# Side-chain replacements in a minibinder against a Niabella sigma-70 factor

The site on the target, an RNA polymerase sigma-70 factor from Niabella, posed a problem of mixed chemistry. Its helices presented aromatic and aliphatic side chains among acidic and basic ones, so a binder had to cover nonpolar surface without burying unpaired charges. All structures and binding effects described here were predicted by computation, and none was measured.

Target sequence: MLIAKDDQRAFRDLFNLFAERLTAFSYSITRNRDAASEVLDTVFIKLWKNRRSLADVQNLTIYLYAAVKNASLNYLARKANENQTQPFDFINIQLTHDELPDQKLISAEIFEKIKKAVDELPTRCKMIFKLVREDGLKYKEVARVLNISENTVDAQMVIAVKRIGASVRHYFDYFPGRFQKKQ

Starting binder sequence: SRLRRYIRAMRAFLRRLERYIEQSGGGEDGEQLRELAEHMKEALAAYLARLARGDDGDDDEDDRAARRLARR

Predicted complex (target, then binder):
Amino acid sequence: MLIAKDDQRAFRDLFNLFAERLTAFSYSITRNRDAASEVLDTVFIKLWKNRRSLADVQNLTIYLYAAVKNASLNYLARKANENQTQPFDFINIQLTHDELPDQKLISAEIFEKIKKAVDELPTRCKMIFKLVREDGLKYKEVARVLNISENTVDAQMVIAVKRIGASVRHYFDYFPGRFQKKQ
Amino acid sequence: SRLRRYIRAMRAFLRRLERYIEQSGGGEDGEQLRELAEHMKEALAAYLARLARGDDGDDDEDDRAARRLARR
Repeated sequence: MLIAKDDQRAFRDLFNLFAERLTAFSYSITRNRDAASEVLDTVFIKLWKNRRSLADVQNLTIYLYAAVKNASLNYLARKANENQTQPFDFINIQLTHDELPDQKLISAEIFEKIKKAVDELPTRCKMIFKLVREDGLKYKEVARVLNISENTVDAQMVIAVKRIGASVRHYFDYFPGRFQKKQ
Repeated sequence: SRLRRYIRAMRAFLRRLERYIEQSGGGEDGEQLRELAEHMKEALAAYLARLARGDDGDDDEDDRAARRLARR
């Protein structure tokens, strides 16, 4: 394993692969673009400082997502301790769909309903949904990132899909096949 | 393009890193962070040169190496 021996190239490659994804994940938690950037910087600076230990890390994806989760939650704790109640911009998690141009108006309304439903999920449920659907982590990986059981991941995904489906019920009989298969 | 996304993210990180170095001063962390900043400047310059040549294709070897690293 040569990652620690070629630290500069490894760091660059990890940064390119993960920077945008980790920023978006942090933003979904902090709801603050400056905070998400600070979280990203903190995580990657720490990664660089601890680069000698990277050879001992068995799953860098889990390591990075756990670090971002923890830093993002710490931001929320600090903000709450400051007794600030100022509403922040609740600009949304973006769900990606490949849509034909002719269906754009209907798709835009559906996208907005989905975005709102995801944004209104409780924080734990939202993190699980995004890690699975947007970041493509397997249930086992999500469980390790969040330090919860796979059964909890499964249960929270069912809840998330049901809440999102309720938000757009009149338009969908079938909301990402997983909803119906989990019954 | 992938290269443009890398450049944008690297440039933003580098700007914030250099500001942090200036504010935090020297010391043990300062030297390590200056080394990181120099590495990122070199990578950014290389990506900008590739973009200027019109090379916007994936570097399959670099991308493949990064994916192997992440899967560990």

The binder had 72 residues and met the target with three helices. Each candidate was made from, and compared with, the best design so far, called the incumbent. All replacements were in the binder.

## 1. E35D

E35D, in helix 2, was predicted to diminish binding sharply. E35 had rested against target W48 and formed a salt bridge with target R51. Aspartate kept the charge but made neither contact, only grazing target Q8, and the binder shifted. A side chain shorter by one methylene probably could not span the gap.

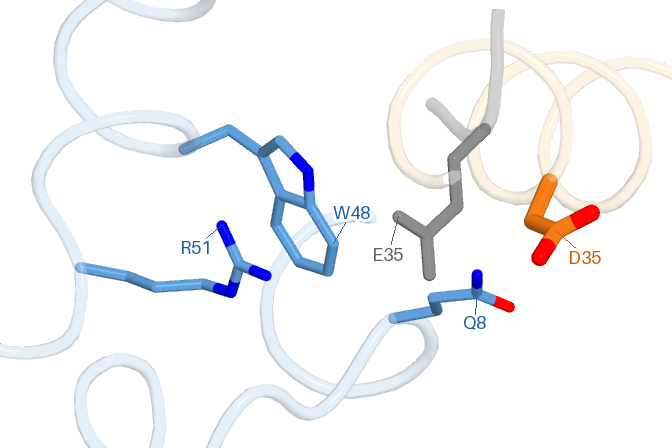
E35D is shown with target Q8, W48 and R51, with the old side chain gray, the new one orange and the target residues blue. Throughout, dashed lines are the polar contacts of just the one model drawn; the text follows the consensus of the predictions, so the two can differ.

## 2. M10S and R72F

Together, M10S and R72F were computed to be highly unfavorable. In helix 1, M10 had lain against target R12 and F15, whereas the small serine scarcely reached the surface. Terminal R72 had hydrogen-bonded to the backbone of target A55 and N59, and F72 kept neither bond. Either loss could have been responsible.

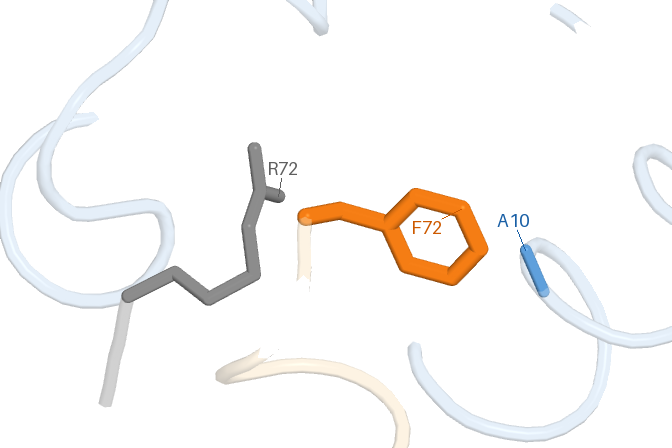
R72F is shown near target A10, with the old binder superimposed on the new pose.

## 3. F13M and D62N

The candidate carrying F13M and D62N was far less likely to bind, by the model. F13 in helix 1 had contacted target F15 and D41, while D62 in helix 3 had paired with target R12. The candidate could not be placed reliably, and the effects of removing a ring and a charge could not be separated.

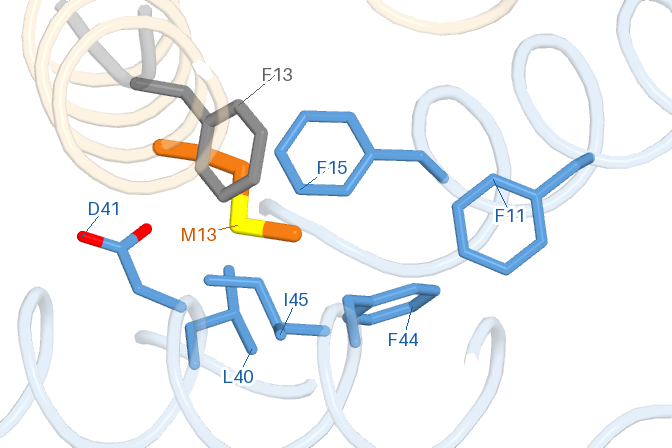
F13M is shown among target F11, F15, D41, F44 and I45.

## 4. R16Y

R16Y was predicted to destabilize the complex severely. From helix 1, R16 had lain along target S37 and D41, forming a salt bridge with the latter. No dependable arrangement emerged with tyrosine, whose rigid, neutral ring was presumably a poor partner for the carboxylate.

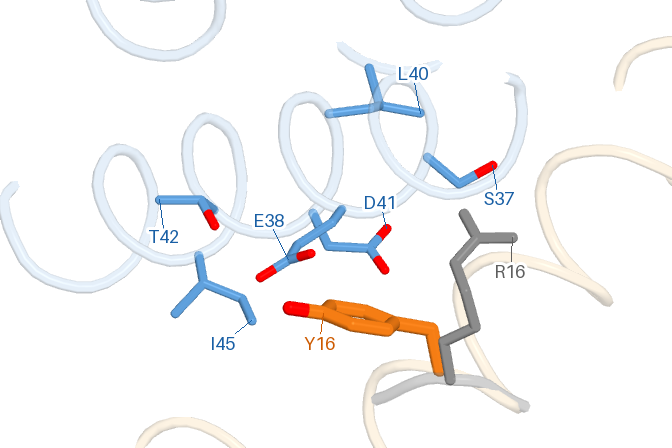
R16Y is overlaid on the earlier pose beside target S37, E38 and D41.

## 5. Y20L and Y47N

Combining Y20L with Y47N was expected to hurt binding greatly. Y20 in helix 1 had covered target I45, and Y47 in helix 2 had hydrogen-bonded to target N16. The shorter side chains may have fallen short of these partners, but the modelled placement was too uncertain to tell.

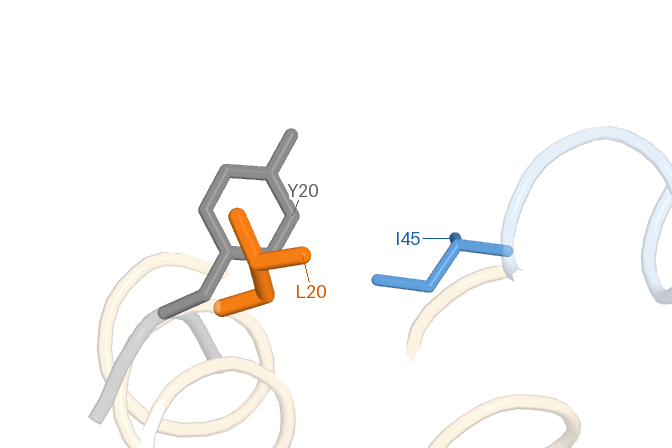
Y20L is shown next to target I45.

## 6. Y20F

The single replacement Y20F was computed to be strongly unfavorable. Phenylalanine retained the ring of a residue that had contacted target I45, yet no binding mode was clearly defined. That contact did not explain the result, although the loss of just a hydroxyl suggested that a polar tip mattered here.

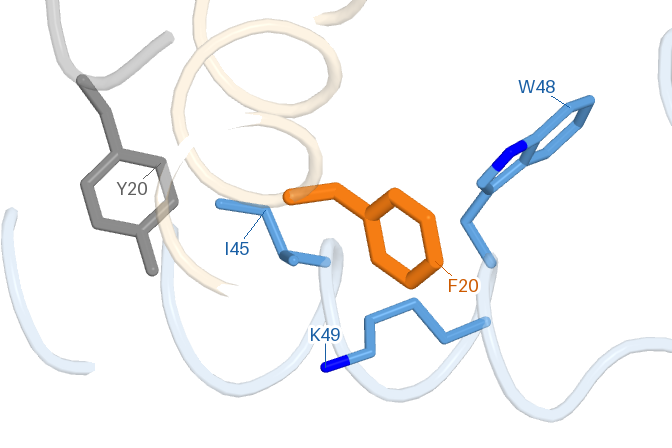
Y20F is overlaid on the earlier pose with target I45, W48 and K49.

## 7. F13Q

With F13Q, predicted binding diminished steeply. The ring that had met target F15 and D41 gave way to a polar amide, and the binder's position became uncertain. Position 13 therefore appeared sensitive in its own right, plausibly because a flat, nonpolar side chain suited the neighboring target phenylalanine.

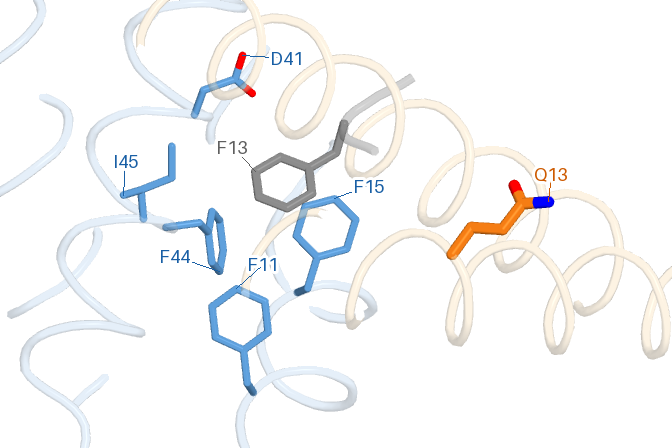
F13Q is superimposed on the earlier pose among target F11, F15, D41 and F44.

## 8. E35F and A66I

E35F and A66I jointly made binding much less likely, by the model. E35F removed the charge paired with target R51, while A66I added a branched side chain where helix 3 sat against target D13 and L17. A lost salt bridge and crowding were both plausible causes, but there was no trustworthy structure in which to examine them.

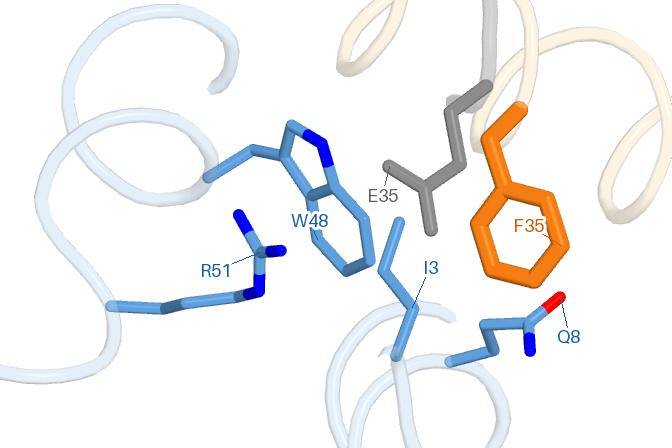
E35F is shown with target I3, Q8, W48 and R51.

## 9. Y6K and H39L

The pair Y6K and H39L was predicted to boost binding. In helix 1, K6 contacted target N16, as tyrosine had. In helix 2, L39 gave up histidine's hydrogen bond to the backbone of target Q8, but stayed against that residue and also reached target F11 and W48. Elsewhere, binder D63 gained contact with target L17, while binder A9 and M10 lost contact with target F15 and R12, respectively.

Covering aromatic surface with leucine may have outweighed the lost hydrogen bond, although neither replacement was tested alone. Both were carried forward in the new incumbent.

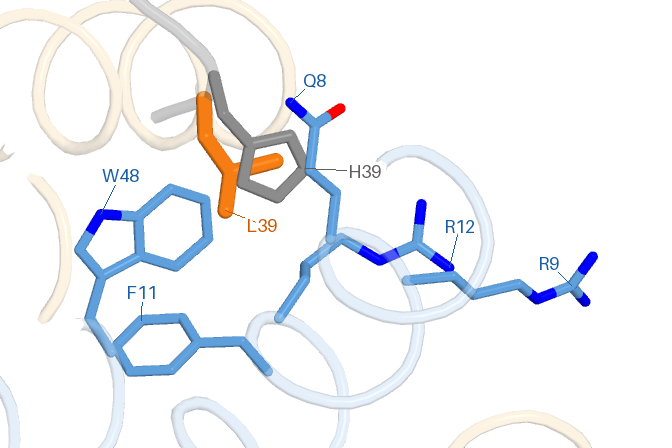
H39L is shown among target Q8, F11, R12 and W48.

## 10. D29Q and R71H

D29Q with R71H was computed to be roughly neutral. In helix 2, the salt bridge from D29 to target K49 became a hydrogen bond from glutamine, suggesting that an uncharged partner could serve. Loop residue R71 had only brushed target Q58, and histidine found no lasting contact. The binder shifted, and its L39 lost touch with target F11. Neither replacement was kept.

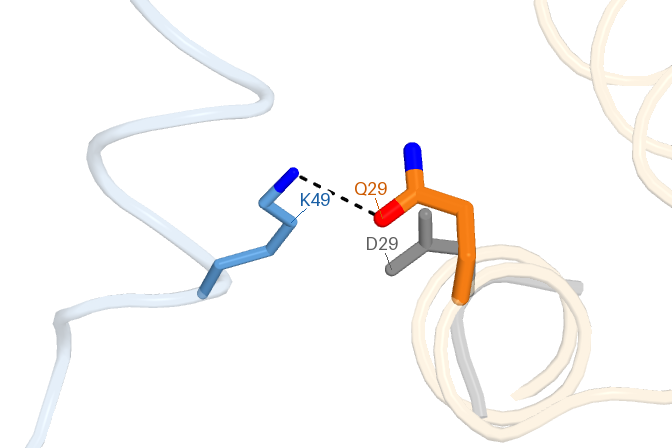
D29Q is shown beside target K49.

## 11. D29H and R67K

A large destabilization of the complex was predicted for D29H with R67K. D29 had paired with target K49, and R67 in helix 3 had leaned on target L17. Histidine may have partnered the lysine less well than aspartate or glutamine, but the new contacts were unresolved and R67K could also have contributed.

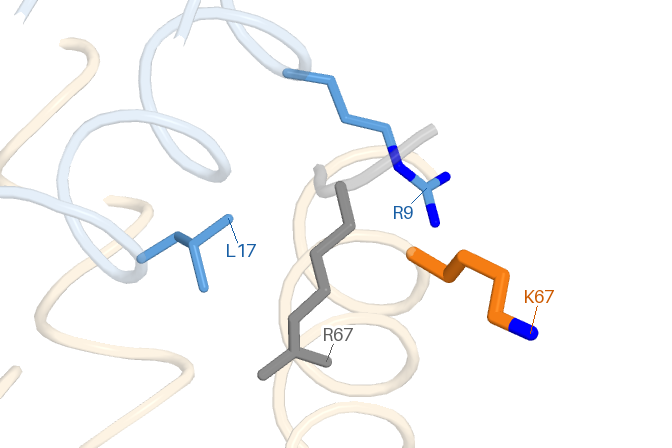
R67K is overlaid on the earlier pose near target R9 and L17.

## 12. Y20R

Y20R was predicted to stabilize the complex. In the incumbent, Y20 had contacted target I45 and D41 and hydrogen-bonded to the latter. Arginine gave up target D41, kept target I45 and formed a salt bridge with target E38. Binder L36 also gained contact with target I45.

Arginine probably suited this boundary between nonpolar and acidic surface because it joined an aliphatic stem to a charged tip. Tyrosine likewise ended in a hydrogen-bond donor, which leucine and phenylalanine lacked. This candidate became the incumbent.

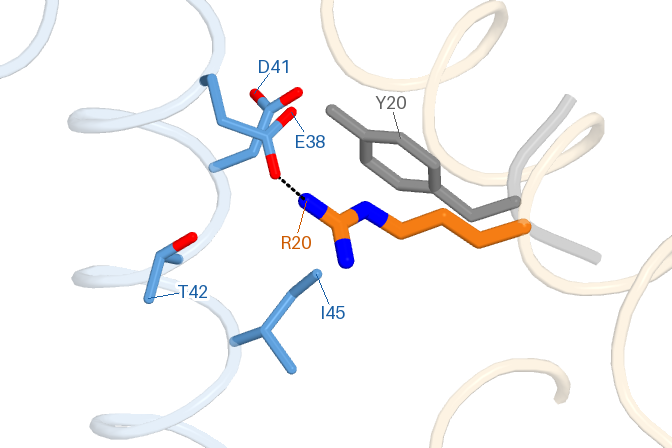
Y20R is shown with target E38, D41, T42 and I45.

## 13. F13Y and Q32M

F13Y combined with Q32M was expected to hurt binding badly. F13 had nestled against target F15, D41 and F44, where an added hydroxyl might have been hard to accommodate. Q32 in helix 2 had touched target K49 and hydrogen-bonded with target W48 and R51, and methionine lacked its polar amide. The binder's placement was unreliable, and neither replacement could be singled out.

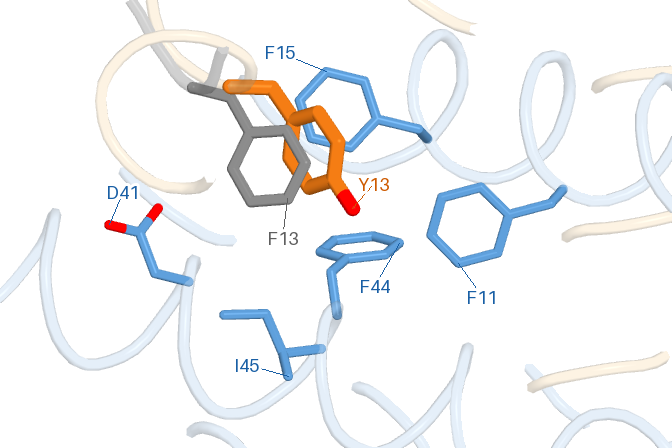
F13Y is superimposed on the earlier pose among target F11, F15, D41 and F44.

## 14. L36M and D63T

L36M and D63T were together computed to be unfavorable. In helix 2, methionine preserved leucine's contacts with target F11, I45 and W48 and added target F44. In helix 3, D63 had only skimmed target L17, and threonine made no consistent contact. Elsewhere, binder K6 and M10 lost target N16, and binder R68 approached the like charge of target R9. These indirect changes may have outweighed the added packing.

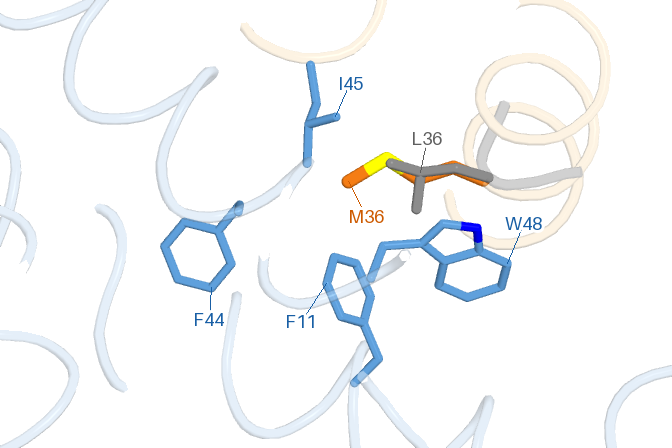
L36M is shown with target F11, F44, I45 and W48.

## 15. R16Q and D62E

By the model, the candidate with R16Q and D62E was far less likely to bind. Q16 still touched target D41 but lost the salt bridge and the contact with target S37. D62 had paired with target R12, despite lying near the like charge of target D13, whereas the longer glutamate held no steady contact. The binder also shifted. Losing these salt bridges was a likely cause, though their shares were unknown.

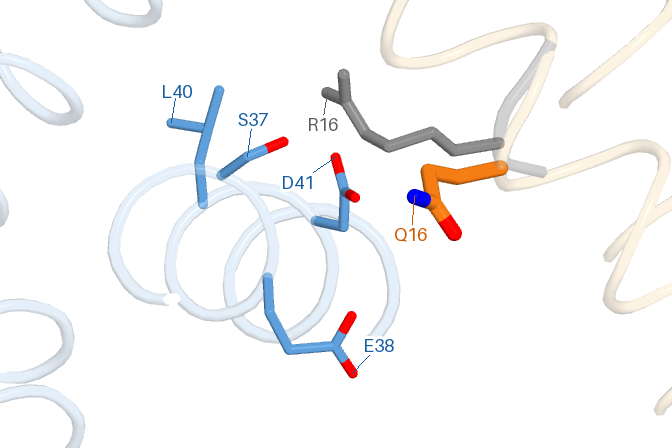
R16Q is shown with target S37, E38, L40 and D41.

## The resulting design and the target's preferences

The best design was candidate 12, which carried Y6K, H39L and Y20R. It was predicted to be far more likely to bind than the starting design, and its interface was modelled with confidence.

Final binder sequence: SRLRRKIRAMRAFLRRLERRIEQSGGGEDGEQLRELAELMKEALAAYLARLARGDDGDDDEDDRAARRLARR

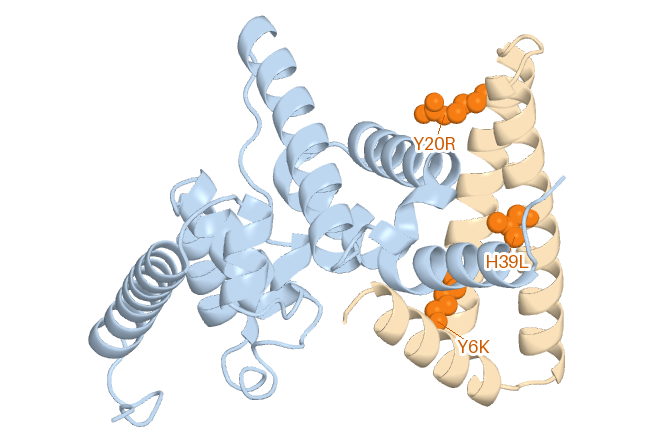
The final complex is shown with the target pale blue, the binder pale orange and the side chains that differ from the start as orange spheres.

The predictions favored a nonpolar center over target F11, F15, F44, I45 and W48, supplied by binder M10, F13, L17, L33, L36, L39 and M40. Phenylalanine fared best at position 13, while leucine at 39 was favored in combination with lysine at 6. On helix 3, binder A66, L69 and A70 covered a second patch around target L14, L17 and F18.

Around this center, the predictions favored complementary charges with suitable reach: binder R16 against target D41, binder R20 against target E38, and binder E35 against target R51. The pairing of binder D62 with target R12, and the hydrogen bonds of binder Q32 and Y47, also persisted, although these positions were changed only alongside others. Opposite target K49, binder position 29 appeared to accept aspartate or glutamine.

The clearest changes to avoid, by the model, were a polar amide at binder position 13, a neutral ring at 16, a wholly nonpolar side chain at 20 and a shorter acid at 35. Even replacements as conservative as E35D and Y20F carried large predicted penalties, so the favored side chains appeared to be those that matched the site in both length and end group.